The target is 8-oxo-dGTP diphosphatase, an enzyme that hydrolyses an oxidised nucleotide before it can enter DNA. The site considered here comprises strands of its fold together with neighbouring loops and helices.

Target sequence: MPRIEVVAAVFVRGGEVLACKRAPGKPAAGKWEFPGGKIDDGETPELALVREIREELGVSVSVGDLVDRSVTSVGDAEIDLACYLVSSLDIPTTSTDHDELRWLPLDSLASLDWAAPDLPAVAVLSAPSLNSVSEQL

The binder is a 119-residue nanobody, numbered sequentially rather than by an antibody scheme.

Starting sequence: QVQLQESGGGLVQAGGSLRLSCAASGYSLSSDPMGWYRQAPGKEREFVAAINEDGNGNYADSVKGRFTISRDNAKNTVYLQMNSLKPEDTAVYYCAAVVLRGTIALDYWGQGTQVTVSS

The two are predicted to dock like this:
């Protein structure tokens, strides 16, 4: 099975994270995911993520810590998805690849119908030790 | 503690130029996003420009081609060069930074500097 290396961004803002609903006409249309894309040959995961997010969401990001990296079988392929925390000053509001963007508290993430490759990262983010973060200042 | 100090605001005639500076203290922000928001009287605060560690700038449509953001990491300072200023650019300009601490994103804001563009 071909193995596809993919990076995705977990935007964190005010105790919430961004989830994106895949647009019609794409694989897994209607499922929720963290935004991102394939790593090109010779690209680091961080550079791939910055490029993909600028292309899809039109914002500049800085890449933080890895949340999760997992391999998931999807159809005839293995999806090797690495999800990273990101920060940006500008707030994404539209996407070329998604028909809905939704900001959710960490404890609400499980309520969405996530694409299978994203589920391990959702589990990490939903863990109680991460749910207590709040920006008080 | 990260502190942001803006300077360079003032009064300028339409078509003129100003350069805003934002010096950060307390941490090196070379790997964190920094940028500018503005707020005109009676309006909500709006995004102007941001720069990441790679030096790539992102701009609001209303300022593209007229404003240039840049970063001097040795001085821990971000600049906003504002050219071809219009009365619509009149606002308080705020420097901002976002710092990741693990799974926490912390927002830091300056006190703001007034830019007034007269016709």
């Amino acid at each position: 099975m071909p193995r596809i290396e993919v990076v995705a961004a977990v935007f964190v803002r005010g105790g919430e994270v961004l989830a994106c609903k895949r647009a019609p006409g794409k694989p897994a249309a209607g499922k929720w995911e963290f935004p991102g894309g394939k790593i090109d040959d010779g690209e680091t995961p961080e550079l791939a993520l910055v490029r993909e997010i600028r292309e899809e969401l039109g914002v500049s990001v800085s890449v933080g810590d890895l949340v999760d990296r997992s391999v998931t079988s999807v159809g005839d392929a293995e999806i090797d998805l690495a999800c990273y925390l990101v920060s940006s000053l500008d707030i994404p509001t539209t996407s070329t690849d998604h028909d809905e963007l939704r900001w959710l508290p960490l404890d609400s993430l499980a309520s969405l119908d996530w694409a299978a490759p994203d589920l391990p990262a959702v589990a990490v983010l939903s863990a109680p030790s991460l749910n207590s973060v709040s920006e008080q200042l | 503690q990260v502190q942001l100090q803006e300077s360079g605001g003032g009064l300028v005639q339409a078509g003129g130029s100003l350069r805003l500076s934002c010096a950060a203290s307390g941490y090196s922000l070379s790997s964190d996003p920094m940028g500018w928001y503005r707020q005109a009287p009676g309006k909500e605060r709006e995004f102007v420009a941001a720069i990441n560690e790679d030096g790539n700038g992102n701009y609001a449509d209303s300022v593209k081609g007229r404003f240039t953001i840049s970063r001097d990491n040795a001085k821990n300072t971000v600049y906003l060069q504002m050219n071809s200023l219009k009365p619509e650019d009149t606002a308080v300009y705020y420097c901002a930074a976002v710092v990741l601490r693990g799974t926490i994103a912390l927002d830091y804001w300056g006190q703001g500097t007034q830019v007034t563009v007269s016709s």

All structures and effects on binding are computed estimates, not experimental measurements. Each step makes one substitution in the incumbent, the best binder so far, and is judged against it.

Step 1 puts valine in place of Gly102 in CDR3. The starting design has no reliable placement on the target, so its contacts are unknown. The bottom line is poorer predicted binding. The variant cannot be placed reliably either.

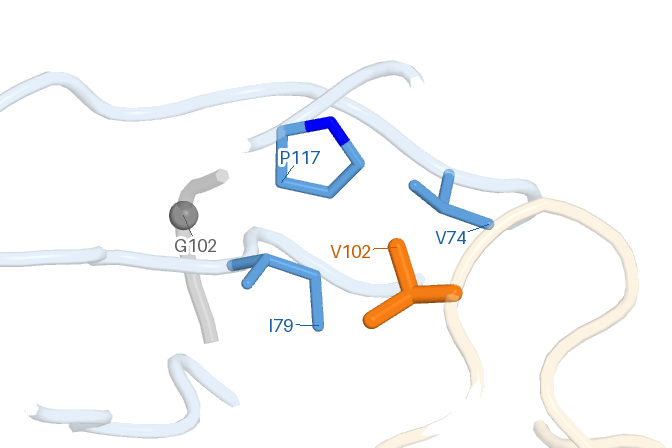
Valine (orange) in place of Gly102 (gray), with target Val74, Ile79 and Pro117 (blue) and the old binder overlaid on the new pose. Throughout, dashed lines are the polar contacts of just the one model drawn; the text counts only contacts that most of the models share.

Step 2 puts valine in place of Leu100, also in CDR3. For this variant, we would expect weaker binding than the incumbent's. Its position remains uncertain, leaving no contacts to explain the result.

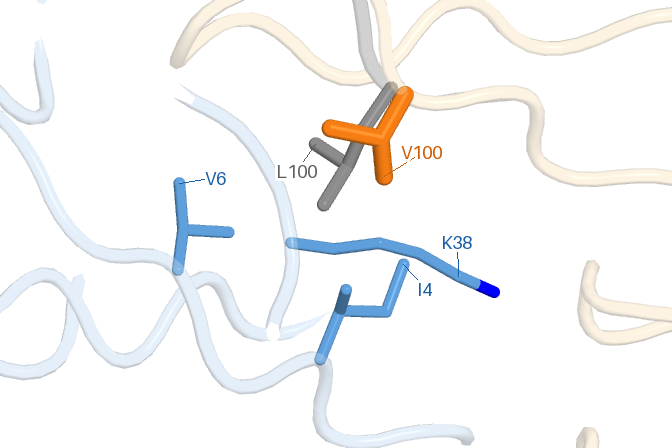
Valine in place of Leu100, overlaid in the new pose, with target Ile4, Val6 and Lys38.

Step 3 puts aspartate in place of Gly35 in CDR1. Assessed against the target, the variant is predicted to bind less strongly than the incumbent. No dependable pose emerges, although this position may have little room for a side chain.

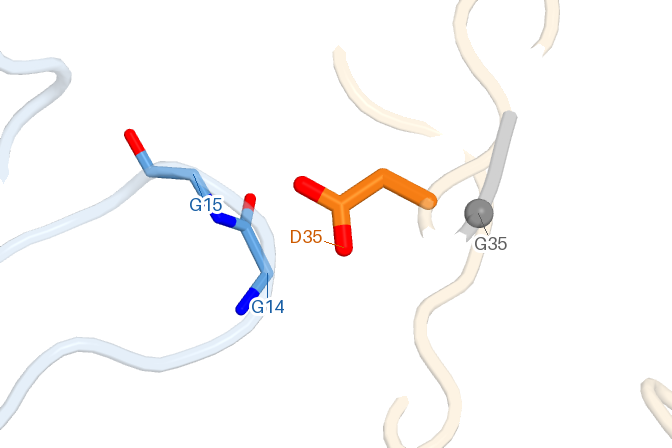
Aspartate in place of Gly35, overlaid in the new pose, with target Gly14 and Gly15.

Step 4 puts isoleucine in place of Gly102. In terms of predicted binding, this makes the binder inferior to the incumbent. The pose is again unresolved. Isoleucine and valine both branch at the beta carbon and may restrict a loop that relies on glycine's flexibility.

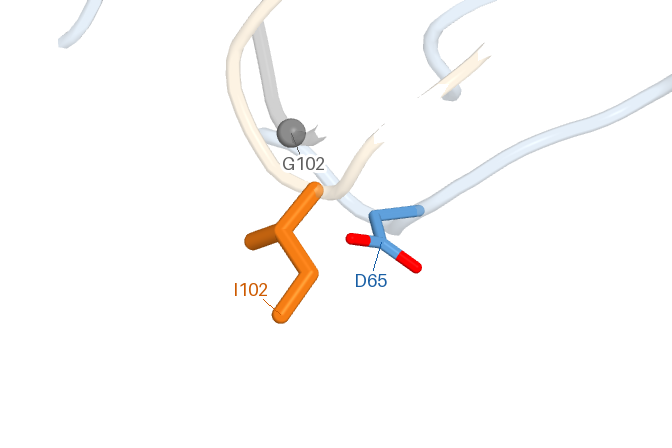
Isoleucine in place of Gly102, with target Asp65.

Step 5 puts tryptophan in place of Ala50 in CDR2. If tested, it is expected to come out behind the incumbent. The large indole ring may be hard to accommodate, but there is no trustworthy complex to confirm this.

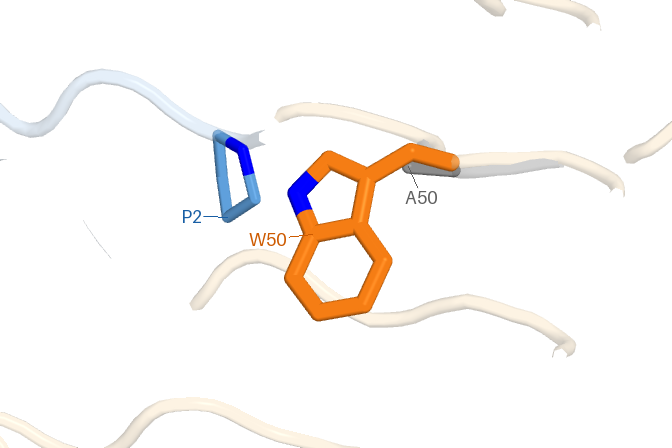
Tryptophan in place of Ala50, overlaid in the new pose, with target Pro2.

Step 6 puts aspartate in place of Leu100. The net result is poorer predicted binding. Contacts still cannot be assigned, though both aspartate and valine lack leucine's hydrophobic reach, which may matter here.

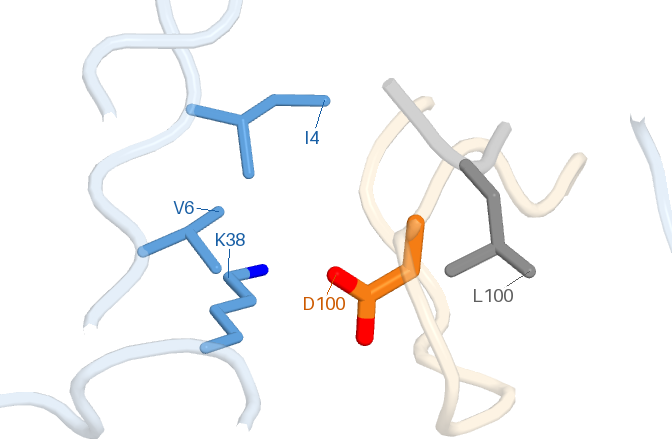
Aspartate in place of Leu100, overlaid in the new pose, with target Ile4, Val6 and Lys38.

Step 7 puts asparagine in place of Glu53, a CDR2 residue whose partners are likewise unknown. We would expect this variant to bind more strongly than the incumbent, and it is carried forward. The binder now has a defined pose, with Asn53 grazing target Ser62. So light a contact explains little, and removing glutamate's charge or length may be what helps.

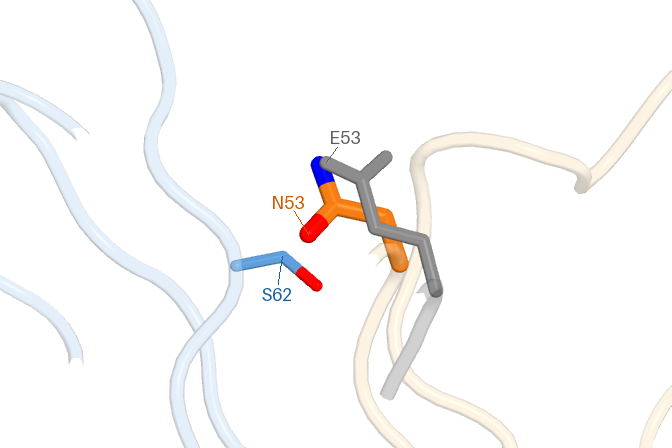
Asparagine in place of Glu53, with target Ser62.

Step 8 puts tyrosine in place of Thr103, a CDR3 residue that only brushes target Val12, Leu85, Leu106, Leu125 and Val133. The variant is computed to bind more strongly than the incumbent and replaces it. Tyr103 rests against target Leu85, Leu125 and Leu130. Its broad ring probably covers a hydrophobic patch that threonine is too small to fill.

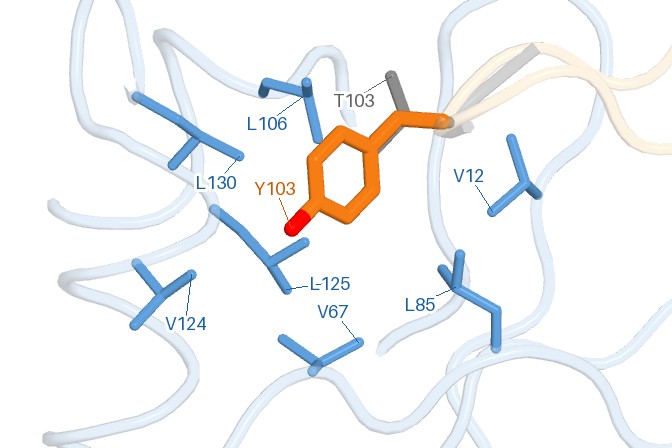
Tyrosine in place of Thr103, with target residues including Leu85, Leu125 and Leu130.

Step 9 puts aspartate in place of Asn58 in CDR2. The asparagine lies against target Ser60 and hydrogen-bonds to target Asp90 and the backbone of target Gly58. For binding, the substitution is predicted to leave the binder inferior to the incumbent. Asp58 forms a salt bridge with target Arg54 and hydrogen bonds with target Ser60, while binder Phe47 gains packing against target Leu89. These apparently fail to offset the lost bonds: a carboxylate cannot donate hydrogen bonds as the amide does, and it may repel target Asp90.

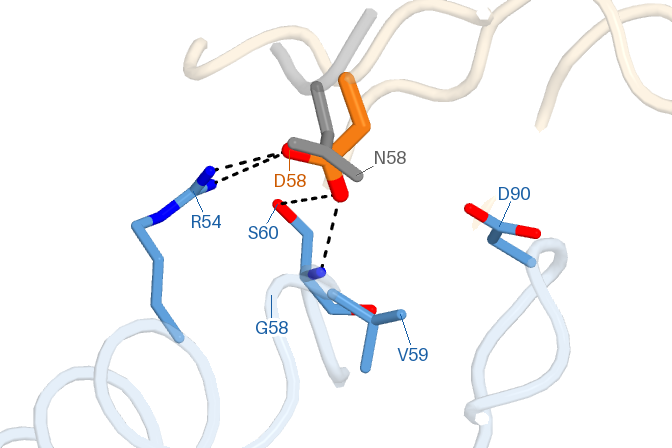
Aspartate in place of Asn58, with target Arg54, Gly58, Val59, Ser60 and Asp90.

Step 10 puts tyrosine in place of Gly35, which now sits just within reach of target Leu89. In a test, this variant would be expected to fall far behind the incumbent. The defined pose is lost. Together with the aspartate result, this suggests that a side chain here crowds either the interface or the binder's own fold.

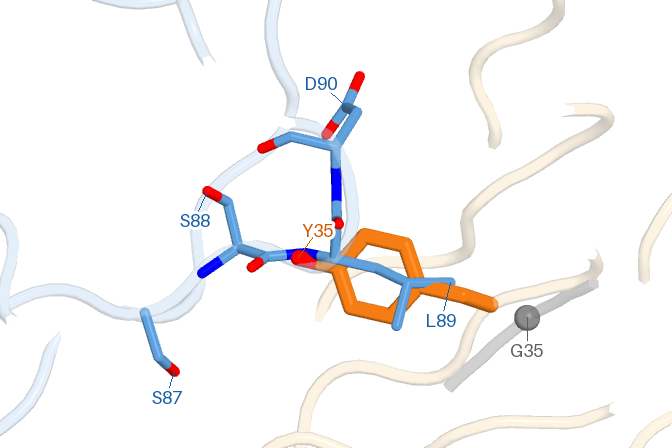
Tyrosine in place of Gly35, overlaid on the earlier pose, with target Ser87, Ser88, Leu89 and Asp90.

Step 11 puts proline in place of Leu100, which now packs against target Leu85 and Ser87. The bottom line is much poorer predicted binding. The variant has no reliable placement, plausibly because proline both removes leucine's packing and constrains the CDR3 backbone.

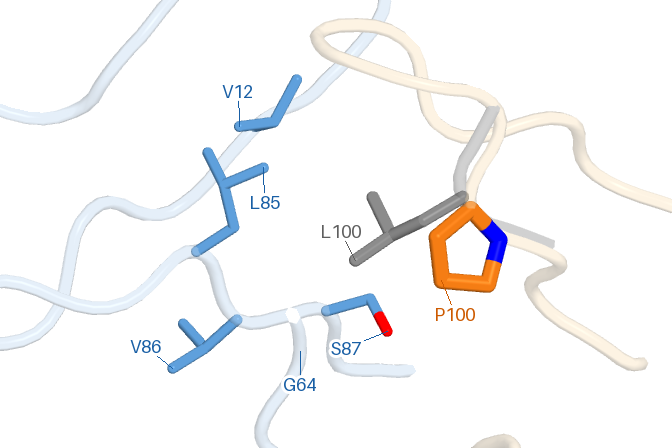
Proline in place of Leu100, with target residues including Leu85, Val86 and Ser87.

Step 12 puts valine in place of Tyr103, whose side chain meets target Leu85, Leu125 and Leu130. Here we would expect weaker binding than the incumbent's. Val103 contacts target Leu106 and Leu130, and binder Leu100 picks up target Val12. Like threonine, valine seems too short to span the patch that tyrosine covers, so hydrophobicity alone appears insufficient.

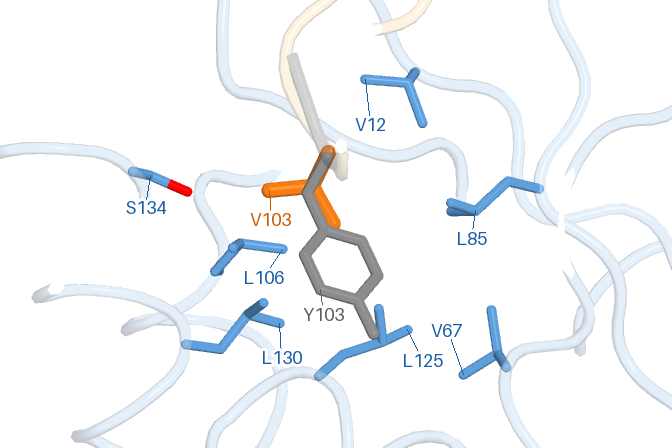
Valine in place of Tyr103, with target residues including Leu85, Leu106, Leu125 and Leu130.

Step 13 puts leucine in place of Asn58, the hydrogen-bonding partner of target Gly58 and Asp90. As modelled, the variant binds far less strongly than the incumbent. Leu58 merely packs against target Val59. It resembles asparagine in size but has no polar group, which may explain why it fares worse than aspartate, whose carboxylate finds other partners.

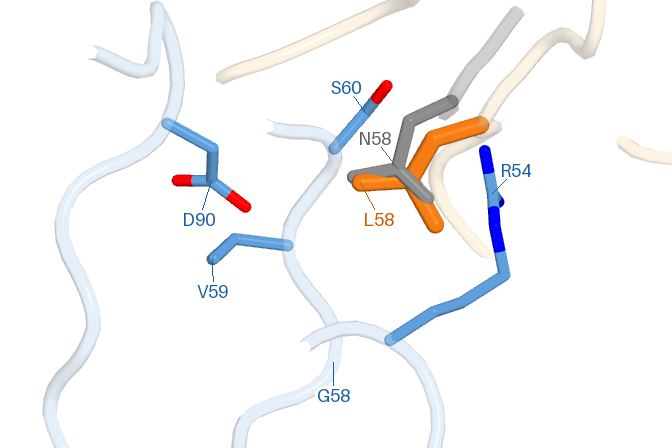
Leucine in place of Asn58, with target Arg54, Gly58, Val59, Ser60 and Asp90.

Step 14 puts isoleucine in place of Leu100, which lies against target Leu85 and Ser87. In terms of predicted binding, this makes the binder far inferior to the incumbent. No dependable pose remains. Because the two residues are isomers, shape is the likely cause, with beta branching fitting poorly here, as valine also suggests.

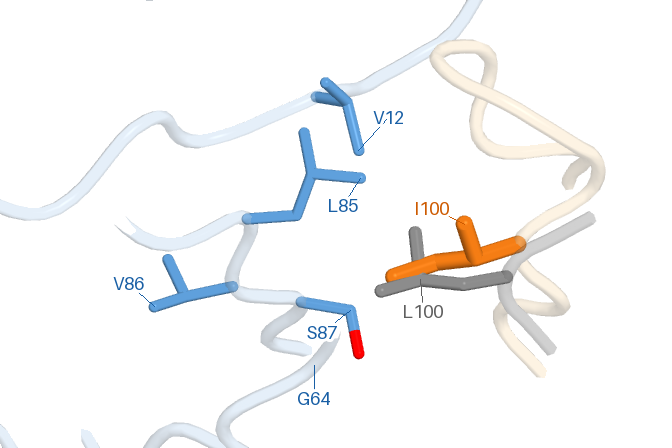
Isoleucine in place of Leu100, with target residues including Leu85, Val86 and Ser87.

Step 15 puts threonine in place of Asp32, a CDR1 residue in marginal contact with target Ser62. If tested, it is expected to trail the incumbent. Thr32 keeps that faint contact and binder Tyr103 gains packing against target Val67, so the contacts do not explain the loss.

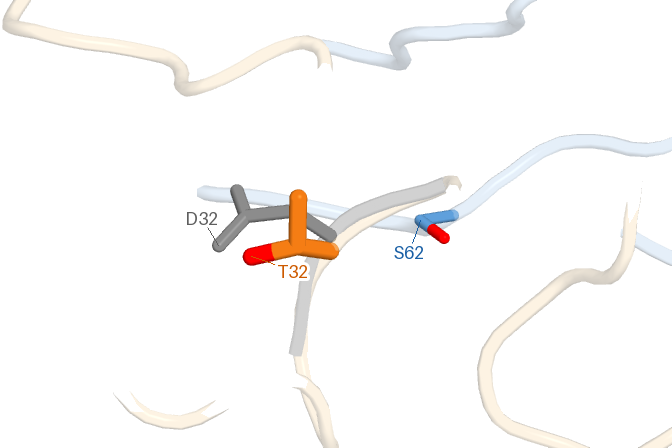
Threonine in place of Asp32, with target Ser62.

Step 16 puts proline in place of Gly57, a CDR2 residue that skims target Arg54. The net result is greatly improved predicted binding, and the variant becomes the incumbent. The Pro57 backbone accepts a hydrogen bond from target Arg54. Nearby, binder Asn53 now hydrogen-bonds to target Ser62, and binder Asn56 bonds to target Arg54 and, through its own backbone, target Ser60. Proline probably stiffens the loop in a shape that aligns these polar groups.

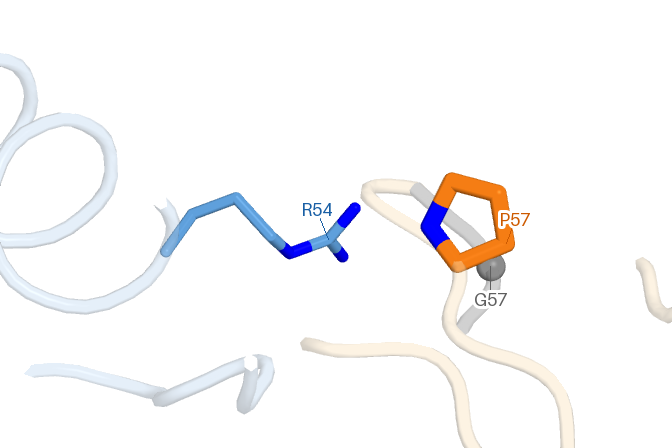
Proline in place of Gly57, with target Arg54.

Step 17 puts asparagine in place of Ser31, a CDR1 residue that scarcely reaches target Ser62. We would expect binding on par with that of the incumbent, which is retained. Asn31 makes the same glancing contact, suggesting that the position is peripheral.

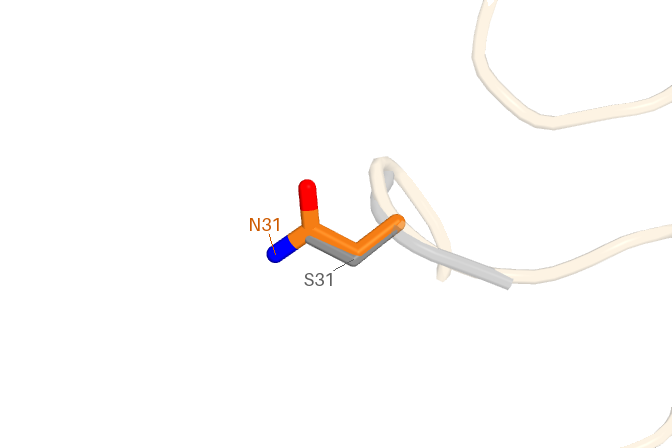
Asparagine in place of Ser31, with no target residue close enough to be drawn.

The best design in the series carries asparagine in place of Glu53, proline in place of Gly57 and tyrosine in place of Thr103. It has a confidently modelled interface and is predicted to bind far better than the starting design.

Final sequence: QVQLQESGGGLVQAGGSLRLSCAASGYSLSSDPMGWYRQAPGKEREFVAAINNDGNPNYADSVKGRFTISRDNAKNTVYLQMNSLKPEDTAVYYCAAVVLRGYIALDYWGQGTQVTVSS

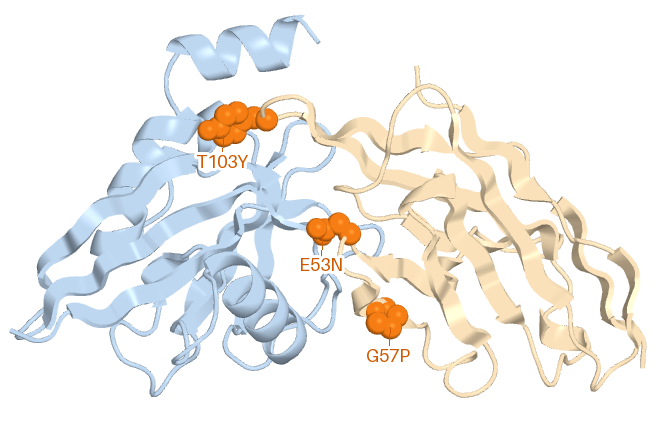
The final complex, with the target pale blue, the binder pale orange and side chains that differ from the start as orange spheres.

Against this target, the predictions favor a binder that pairs hydrophobic packing from CDR3 with hydrogen bonding from CDR2. In CDR3, they prefer leucine at 100, lying along target Leu85, Val86 and Ser87, and a large aromatic side chain such as tyrosine at 103, covering target Val67, Leu85, Leu125 and Leu130. In CDR2, they prefer neutral amides at 53 and 58 and proline at 57. With binder Asn52 and Asn56, these engage the target's Arg54, Asp90 and the stretch from Gly58 to Ser62. Binder Tyr37, Ala50, Ala96 and Val98 also gather around target Leu89, although only position 50 is varied here.

The predictions disfavor shorter or beta-branched residues at binder positions 100 and 103, glutamate at 53, and aspartate or leucine at 58, even when a salt bridge results. They also favor keeping Asp32 and leaving the binder's small residues small, with glycine at 35 and, on evidence from uncertain poses alone, alanine at 50 and glycine at 102.